Designing a nanobody against a RelE/ParE family toxin

How can a binder cover an oily patch that is edged with negative charge? That is the problem posed by this site on a bacterial RelE/ParE family toxin from a type II toxin-antitoxin system. Its helices display leucine, tyrosine and methionine among aspartates and glutamates, and a nearby strand offers backbone groups for hydrogen bonding.

Target sequence: MNRRRVVFSPEAQADLLDLYEWIADAASPETAMAYIARVEQFISGFEIGAERGGRRDDVRPGLRTIGFERRLTIAFVVGEDVTILRVFYGGRNWEGALGSH

Starting nanobody: QVQLVESGGGLVQAGGSLRLSCAASGSILRPLIWGWYRQAPGKQREVVATSTSRRSTNYADSVKGRFTISRDNDKNTVDLQMNNLKPEDTADYYCRAEGLTDSGGLADYWGQGTQVTVSS

The predicted pose of the binder on its target:
């Protein structure tokens, strides 16, 4: 398996902050930090075996998506690096947000 | 490399105040989330306060109204103002930063801690 660096787009960074702030307000900062830590641990695994999840070239060339704990959809592309494009919560319309550009 | 260094801990009487500071040094760090944690003897480490890059703040219920987290992006520091201290606040206090490296990856850093003791 190839080892790749995992990098976050500016939009994925904002998605993580949105997720943190939502959970911290709805539950607690402890719950929010714990959840973000699990998300980051899951995504860090993409360094090895990044060719995972479902291919969605119909939405955007090269796009892959994978679910996390049935709550998140992680959208990413695999190249020299693994680039995390977005982290969508729940039933958000991620397909519209990632349509071909 | 980023190193986090806490300062400002010490001994204080109940009802008193302390200001903890955490400075990041070394490589450029762009924190998304700063946090202060504490650990009392025999207890698990717990979140005390957090501040995001959008300046959203959150506090543990036990410290709301008494503690204030603030950050200074120019100095690359985060502070915890602790007022009306109680013996129950006695703990080692740790700074944590989650942020981006220059290459765009995520990194998670912890300080070595500073001791706060509140006497009755």
């Amino acid at each position: 398996m190839n080892r790749r660096r995992v990098v976050f787009s500016p939009e994925a960074q904002a998605d993580l902050l949105d997720l943190y702030e939502w959970i911290a307000d709805a539950a607690s900062p402890e719950t929010a930090m714990a959840y973000i830590a699990r998300v980051e641990q899951f995504i860090s695994g993409f360094e090895i075996g990044a060719e995972r999840g479902g291919r969605r070239d119909d939405v955007r060339p090269g796009l892959r998506t994978i679910g996390f704990e049935r709550r998140l959809t992680i959208a990413f592309v695999v190249g020299e690096d693994v680039t995390i494009l977005r982290v969508f919560y729940g039933g958000r319309n991620w397909e519209g947000a990632l349509g071909s550009h | 490399q980023v190193q986090l260094v806490e300062s400002g801990g010490g001994l204080v009487q109940a009802g008193g105040s302390l200001r903890l500071s955490c400075a990041a040094s070394g490589s450029i760090l762009r924190p998304l989330i700063w946090g202060w944690y504490r650990q009392a003897p025999g207890k698990q480490r717990e979140v005390v306060a957090t501040s995001t890059s959008r300046r959203s703040t959150n506090y543990a219920d036990s410290v709301k109204g008494r503690f204030t987290i603030s950050r200074d992006n120019d100095k690359n520091t985060v502070d915890l103002q602790m007022n009306n201290l109680k013996p129950e606040d006695t703990a080692d206090y740790y700074c944590r930063a989650e942020g981006l490296t220059d290459s765009g990856g995520l990194a998670d850093y912890w300080g070595q801690g500073t001791q706060v003791t509140v006497s009755s």

Every structure and outcome here is computed, with a model's judgement of the interface standing in for an assay. Residues are numbered sequentially along each chain, without an antibody numbering scheme. Each step makes one or more mutations in the parent sequence, meaning the best nanobody so far.

Step 1. Binder T52 lies against target L17 and Y20 and hydrogen-bonds to E21. Binder R54 touches target L17 and forms salt bridges with D18 and E21, while binder R96 rests on target M33. What do T52S, R54Y and R96H do together? Prediction: They are predicted to impair binding, and the parent sequence stays. The variant cannot be placed reliably on the toxin. Tyrosine cannot form arginine's salt bridges, which is one plausible cost, but the mutations are not separated.

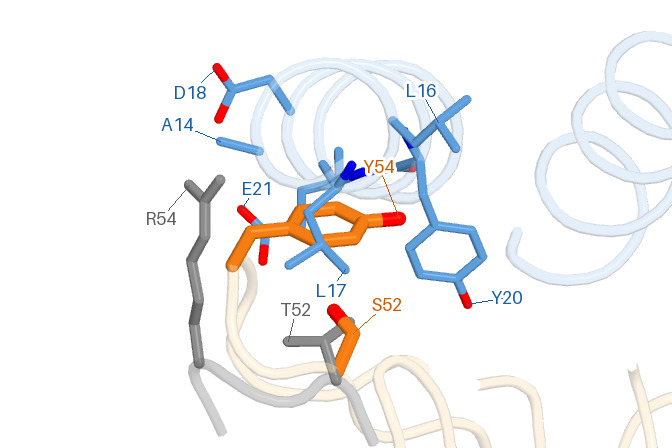
R54Y and T52S are overlaid on the parent pose near target L17, D18, Y20 and E21, with old side chains gray, new ones orange and target residues blue. These views use one predicted model apiece and draw its polar contacts as dashes; the text counts only contacts that most of the models share.

Step 2. Binder T50 touches and hydrogen-bonds to target Y20, binder R54 pairs with the target's acids, and binder G104 shares a backbone hydrogen bond with target F8. How do T50Y, R54N and G104W fare? Prediction: The variant is a poorer predicted binder and is dropped. Its position is uncertain. Extra bulk at 50 or 104, or the lost charge at 54, could be responsible.

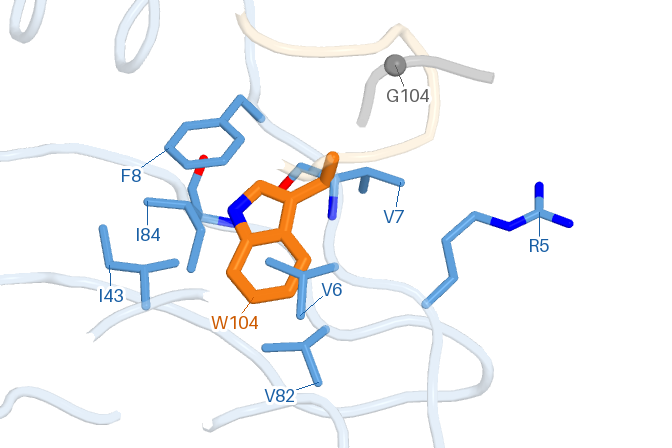
G104W is overlaid on the parent pose beside target R5, V6, V7 and F8.

Step 3. Binder A107, in CDR3, makes no lasting contact with the target. What follows from A107G? Prediction: Removing this methyl group is predicted to impair binding, so alanine stays. No dependable pose emerges, and direct contacts do not explain the result. Glycine allows more backbone conformations and may loosen the loop.

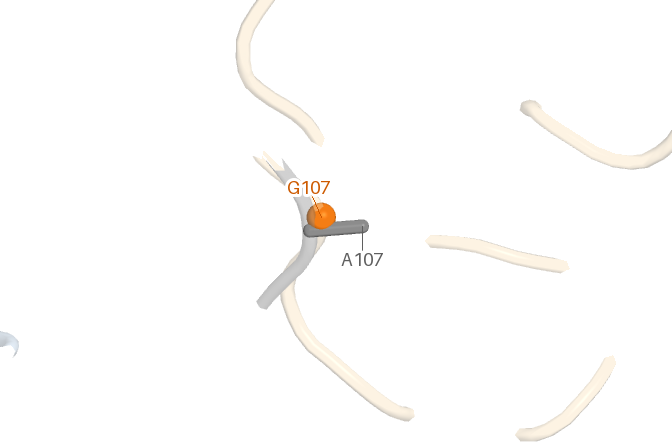
A107G is overlaid on the parent pose, with no target residue near enough to draw.

Step 4. Binder N58 sits against target A24 and P29, while binder T50 and G104 hydrogen-bond to target Y20 and F8, respectively. What is the effect of T50L, N58I and G104W? Prediction: This more hydrophobic set gives a poorer predicted binder and is discarded. The model settles on no clear arrangement. Leucine lacks threonine's hydrogen-bonding hydroxyl, although either of the other mutations might matter as much.

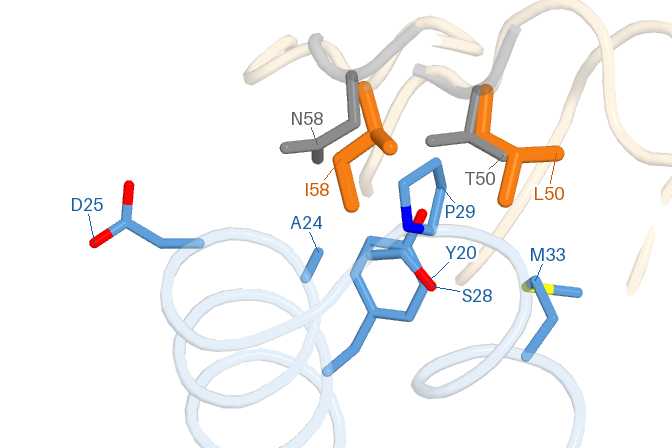
N58I and T50L are superimposed on the parent pose near target Y20, A24, D25, P29 and M33.

Step 5. Binder T50, in CDR2, meets target Y20 through both packing and a hydrogen bond. What does T50W do alone? Prediction: Tryptophan is predicted to impair binding and is not kept. The complex becomes uncertain. A reasonable inference is that the space beside Y20 suits a small hydroxyl-bearing residue, though crowding and the loss of the hydroxyl cannot be told apart.

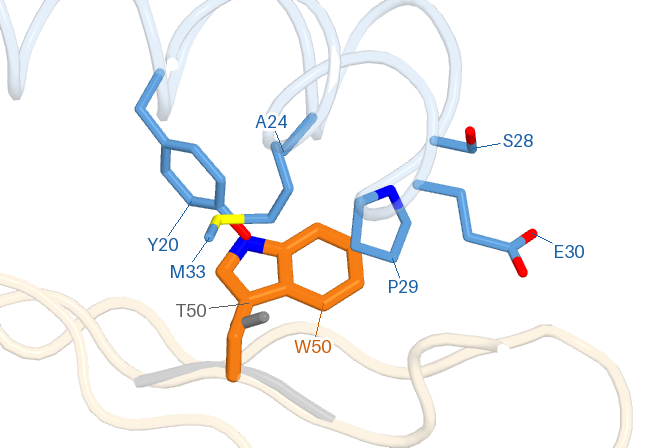
T50W is laid onto the parent pose among target Y20, A24, P29 and M33.

Step 6. Binder T52, also in CDR2, nestles against target L17 and Y20 while bonding to E21. How does T52H compare? Prediction: Histidine makes a poorer predicted binder, so threonine remains. There is no trustworthy pose to inspect. Histidine can form hydrogen bonds, but its ring probably cannot reproduce the fit of a short, branched side chain.

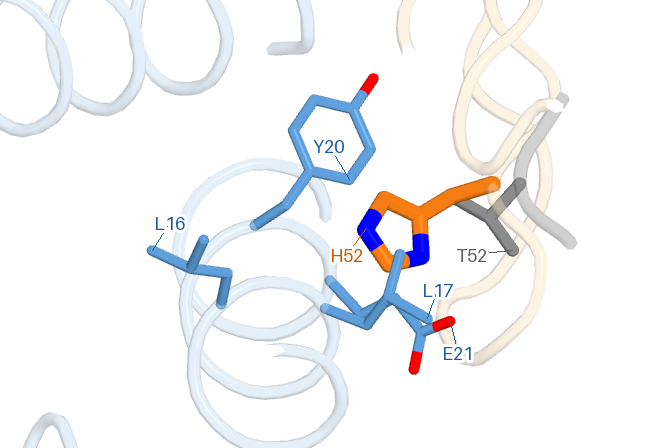
T52H is overlaid on the parent pose beside target L16, L17, Y20 and E21.

Step 7. Binder L106, in CDR3, leans on target F8 and E40. What happens with L106F? Prediction: The mutation is predicted to impair binding and is set aside. The variant's placement is doubtful. Both residues are hydrophobic, which suggests that shape matters here: a flat, rigid ring may not sit where branched leucine does.

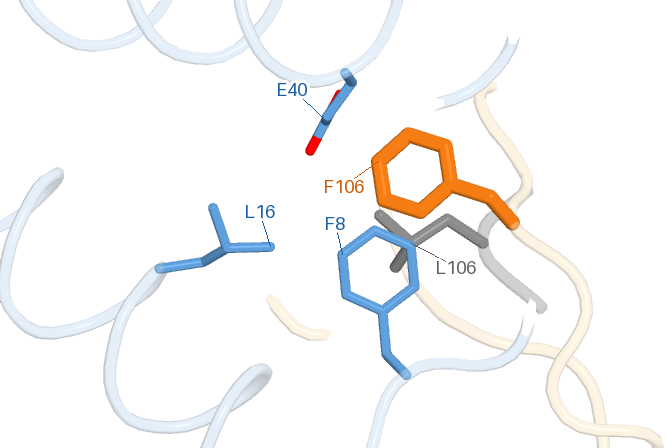
L106F is shown with target F8, L16 and E40.

Step 8. Binder T52 contacts target L17, Y20 and E21, binder T57 has no regular partner on the target, and binder G104 bonds to the backbone of target F8. What comes of T52G, T57P and G104V? Prediction: The result is a poorer predicted binder, and none is retained. No reliable complex is found. Each mutation alters backbone freedom, so changed loop shapes are a possible cause.

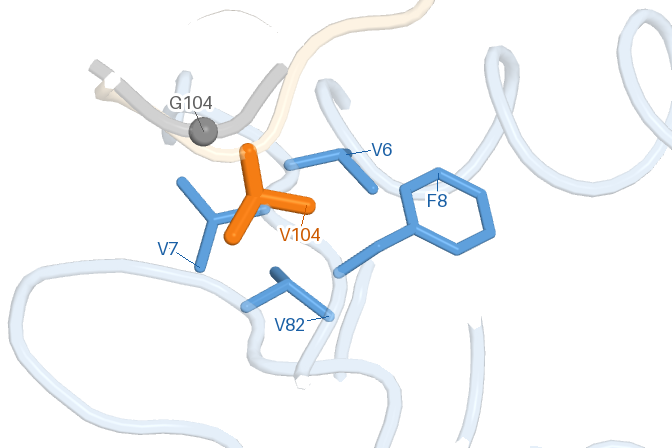
G104V is superimposed on the parent pose near target V6, V7, F8 and V82.

Step 9. Binder T52 offers a methyl and a hydroxyl to the target patch of L17, Y20 and E21. What does T52G do by itself? Prediction: It is predicted to impair binding, leaving the parent sequence unchanged. The pose is again unresolved. Since both larger histidine and smaller glycine do worse, this position seems to favor threonine's particular mix of size and polarity.

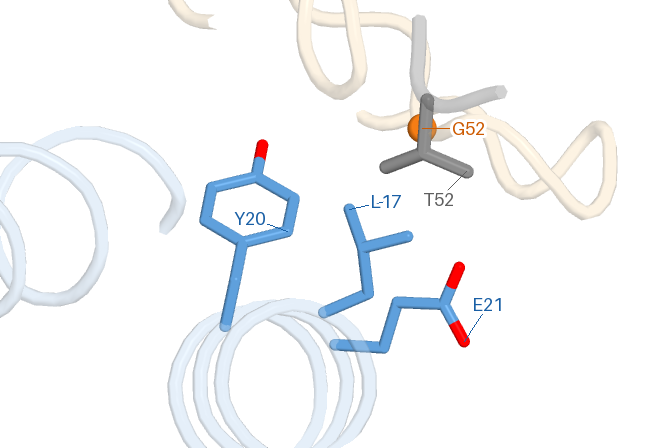
T52G appears beside target L17, Y20 and E21.

Step 10. Binder R96, at the base of CDR3, rests against target M33. What is the effect of R96N? Prediction: This variant is a better predicted binder and becomes the parent sequence. N96 only grazes M33, and binder V47 loses its packing against target P29, so the contacts do not explain the gain. The shorter, neutral side chain may simply be easier to accommodate in this version of the loop.

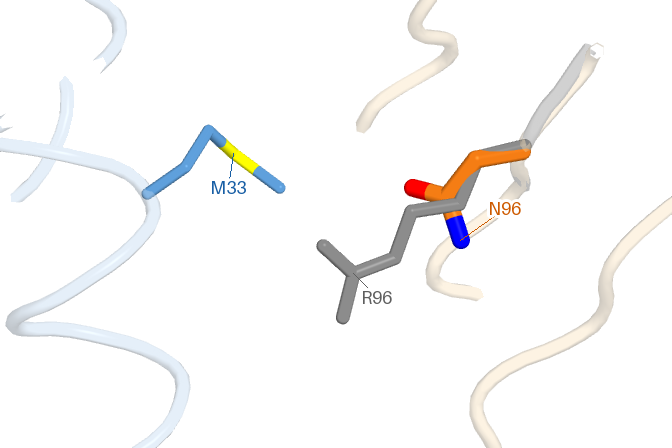
R96N is shown next to target M33.

Step 11. Binder L32, in CDR1, lies against target L17. How does L32P fare? Prediction: Proline is predicted to impair binding severely, so leucine stays. The nanobody has no well-defined position on the toxin. Proline shortens the hydrophobic reach, removes a backbone NH and restricts the chain, so it may disturb CDR1, including the neighboring contact residue I33.

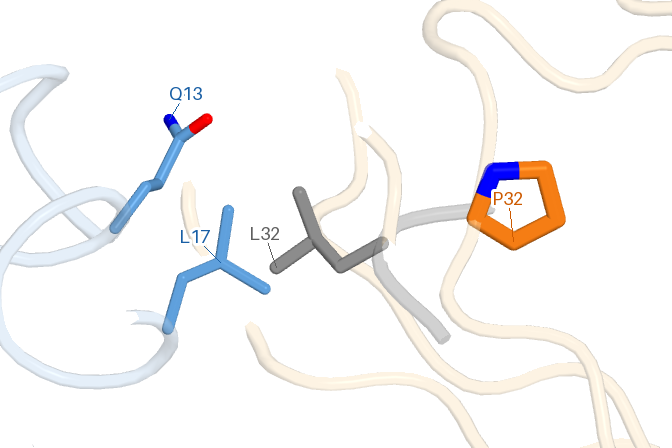
L32P is laid onto the parent pose near target Q13 and L17.

Step 12. Binder T50 now touches target M33 as well as bonding to Y20. Binder L100 contacts target Q13, and binder L106 contacts target F8 and E40. What do T50Y, L100T and L106F do? Prediction: They make a far poorer predicted binder and are rejected. No credible pose results. L106F and a large ring at 50 are each unfavorable alone in earlier steps, so both are suspects, while the effect of L100T is unknown.

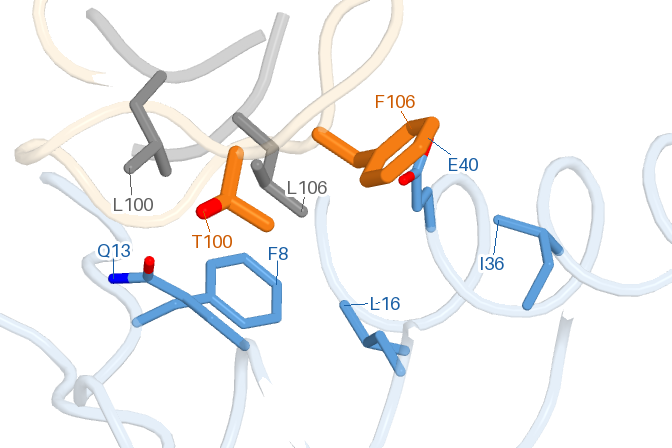
L106F and L100T are overlaid on the parent pose with target F8, Q13, L16, I36 and E40.

Step 13. Binder A107 still has no consistent contact with the target. What does A107G do now that the parent sequence carries N96? Prediction: It is predicted to impair binding greatly and is dropped again. The placement is unreliable. The same direction in two backgrounds strengthens the inference that alanine helps hold CDR3 in shape.

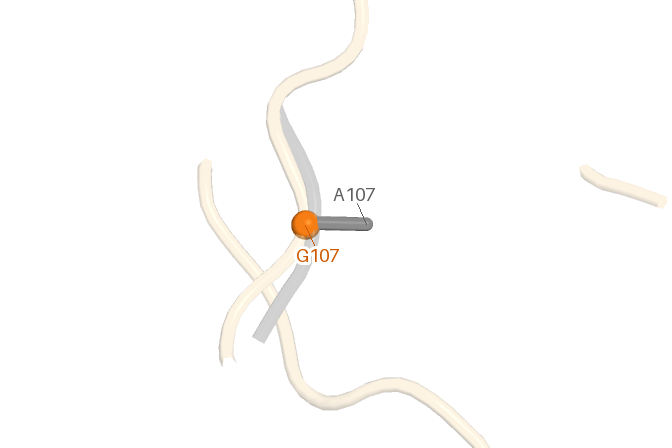
A107G is superimposed on the parent pose, with no target residue within drawing distance.

Step 14. Binder I33 sits against target Y20 and M33, binder Y59 brushes target P29, and binder L106 meets target F8 and E40. What follows from I33L, Y59F and L106I? Prediction: The variant is a much poorer predicted binder and is not carried forward. Its contacts cannot be read with confidence. Leucine and isoleucine branch at different carbons, which could upset a close fit, but no single mutation can be blamed.

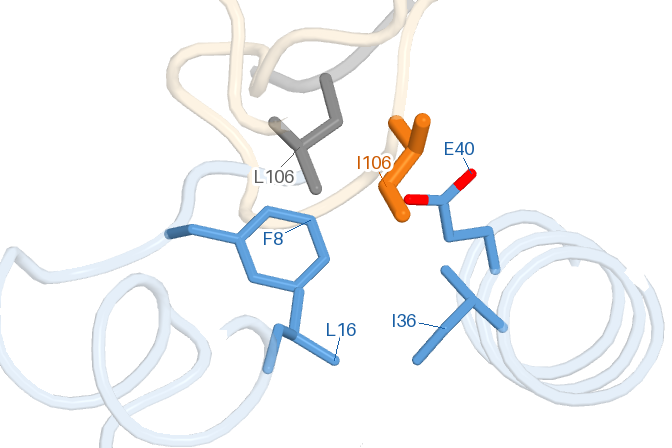
L106I is laid onto the parent pose among target F8, L16, I36 and E40.

Step 15. Binder S53 lightly touches target L17, binder S56 lies against target E21, and binder L106 rests on target F8 and E40. How do S53H, S56N and L106A compare? Prediction: Together they are predicted to impair binding sharply, and the parent sequence stands. The model offers no firm arrangement. Alanine removes most of leucine's hydrophobic surface, a plausible cost, though the larger CDR2 residues may contribute.

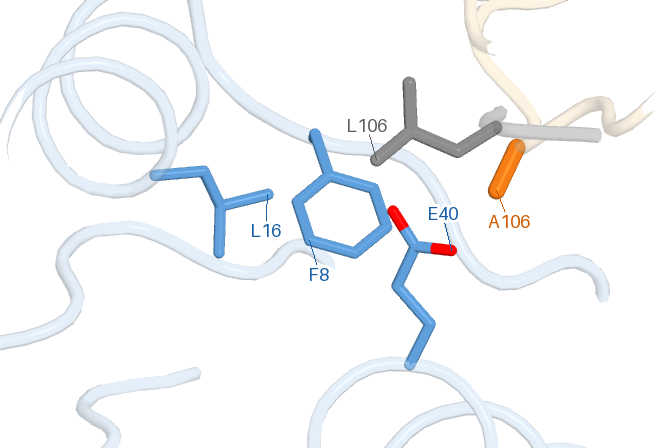
L106A is overlaid on the parent pose beside target F8, L16 and E40.

Step 16. Binder E98, in CDR3, touches target E40, with their negative charges close together. What happens with E98F? Prediction: Phenylalanine is predicted to improve binding greatly and joins N96 in the parent sequence. F98 lies against target I36 and E40. Elsewhere, binder V47 regains its contact with target P29, and binder T50 loses its packing against target M33. The gain probably comes from covering a hydrophobic part of the helix, relieving charge repulsion, or both.

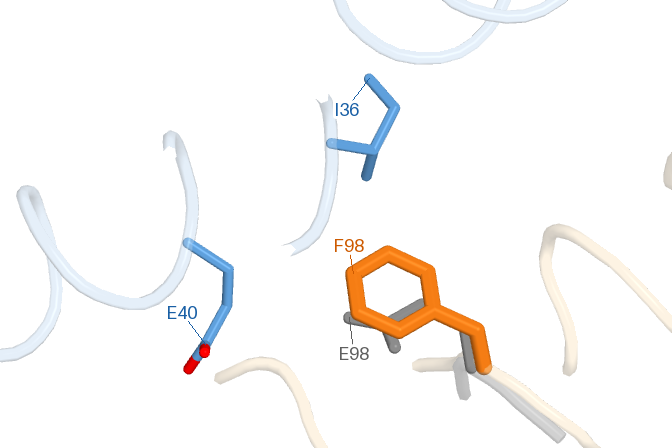
E98F is shown with target I36 and E40.

Step 17. Binder S56 touches target E21. Binder N58 lies against target A24 and P29 and now hydrogen-bonds to D25, while binder N96 has no persistent contact. What do S56T, N58H and N96R do? Prediction: They give a better predicted binder, and all three are carried forward. T56 adds a hydrogen bond to target E21, H58 keeps the contacts of N58, and R96 skims target M33 and A37. Binder I33 gains packing against target I36, as do binder Y37 and T50 against target M33. Packing is lost between binder L32 and target L17, and between binder T52 and target E21. The new bond and the shifted packing may explain the gain, but no mutation is isolated. Arginine's return shows that N96 is dispensable in this combination.

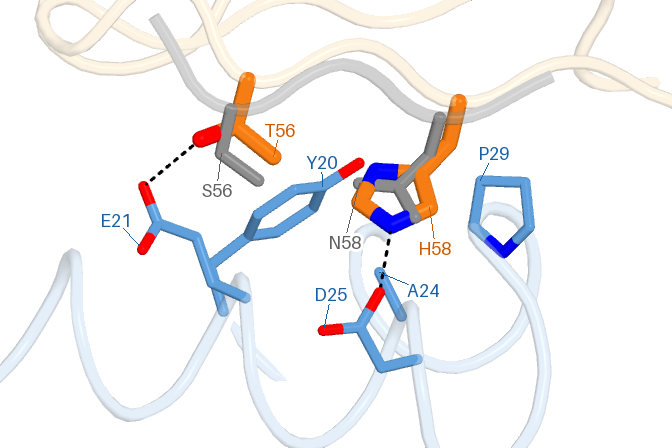
N58H and S56T appear with target Y20, E21, A24, D25 and P29.

Step 18. Binder R54 lies along target L17, forms salt bridges with D18 and E21, and hydrogen-bonds to the backbone of A14. What is the effect of R54M? Prediction: Methionine is predicted to impair binding, so arginine stays. M54 keeps the L17 contact but none of the polar ones. Binder L32 and R96 gain packing against target L17 and M33, respectively, while the packing just added by binder I33, Y37 and T50 disappears. Arginine's charged tip seems to supply something that a hydrophobic chain cannot replace.

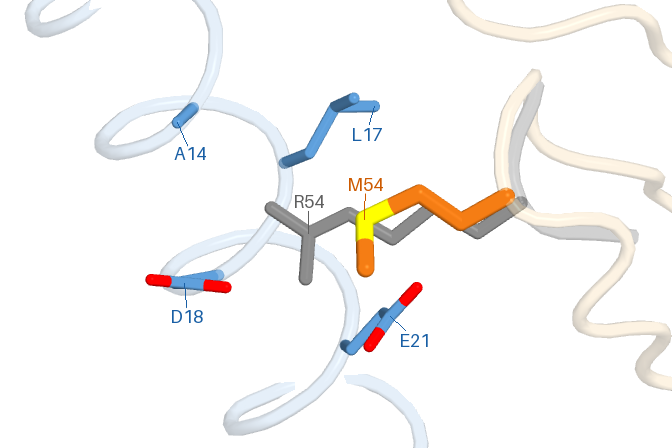
R54M is shown among target A14, L17, D18 and E21.

Step 19. Binder D108, in CDR3, holds its negative charge near target E40. What comes of D108G? Prediction: Predicted binding is essentially unchanged, and the parent sequence is kept. G108 makes only glancing contact with E40. Either the repulsion is mild, or glycine's flexibility may offset the relief. Removing a like charge does not guarantee a gain.

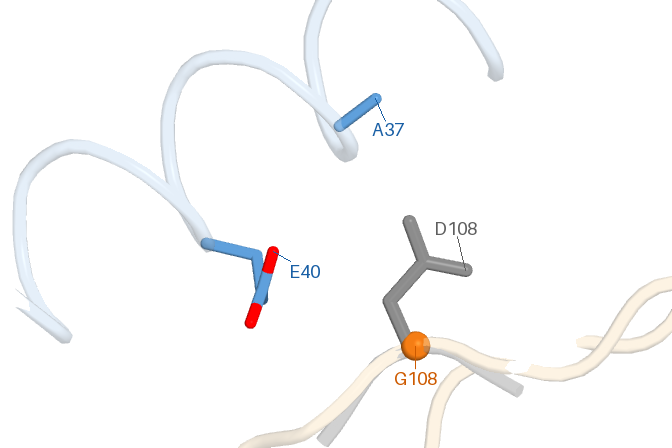
D108G appears beside target A37 and E40.

The best design overall comes from step 17 and is a far better predicted binder than the starting nanobody, with a confidently modelled interface. It carries S56T, N58H and E98F, position 96 having returned to arginine.

Final nanobody: QVQLVESGGGLVQAGGSLRLSCAASGSILRPLIWGWYRQAPGKQREVVATSTSRRTTHYADSVKGRFTISRDNDKNTVDLQMNNLKPEDTADYYCRAFGLTDSGGLADYWGQGTQVTVSS

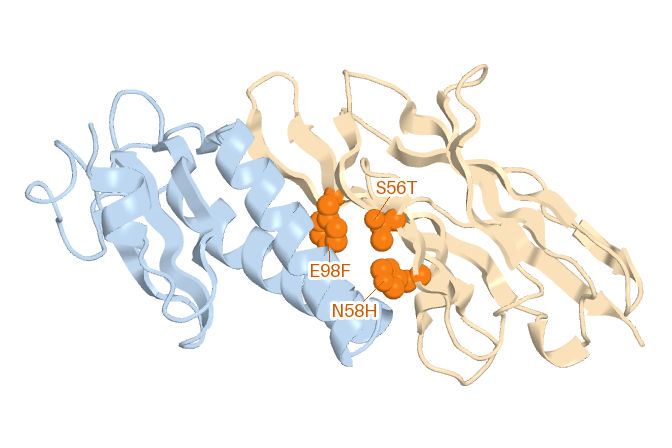
The whole final complex shows the target in pale blue and the binder in pale orange, with side chains that differ from the start as orange spheres.

What does this target want from a binder? Along the acidic stretch of target D18, E21 and D25, the predictions favor a polar CDR2. That means arginine at binder position 54 for salt bridges, and compact threonines at 50 and 52 to pack against target Y20 and hydrogen-bond to Y20 and E21, respectively. Binder T56 and H58 also bond to the acids, although their support comes from a combined step.

Over the hydrophobic surface of target M33, I36 and A37, the predictions favor phenylalanine in place of glutamate at binder position 98, the clearest gain from one mutation. Binder I33 and the framework residues Y37 and V47 help cover target M33. At target F8, the modelled interface uses the backbone of binder G104 and the branched side chain of L106, though G104 is only ever changed alongside other residues.

The predictions argue against large rings at binder positions 50, 52 and 106, against removing the side chain at 52, and against losing the charge at 54. They also disfavor proline at 32 and glycine at 107, which suggests that preserving loop shape matters even where a residue makes no steady contact with the toxin.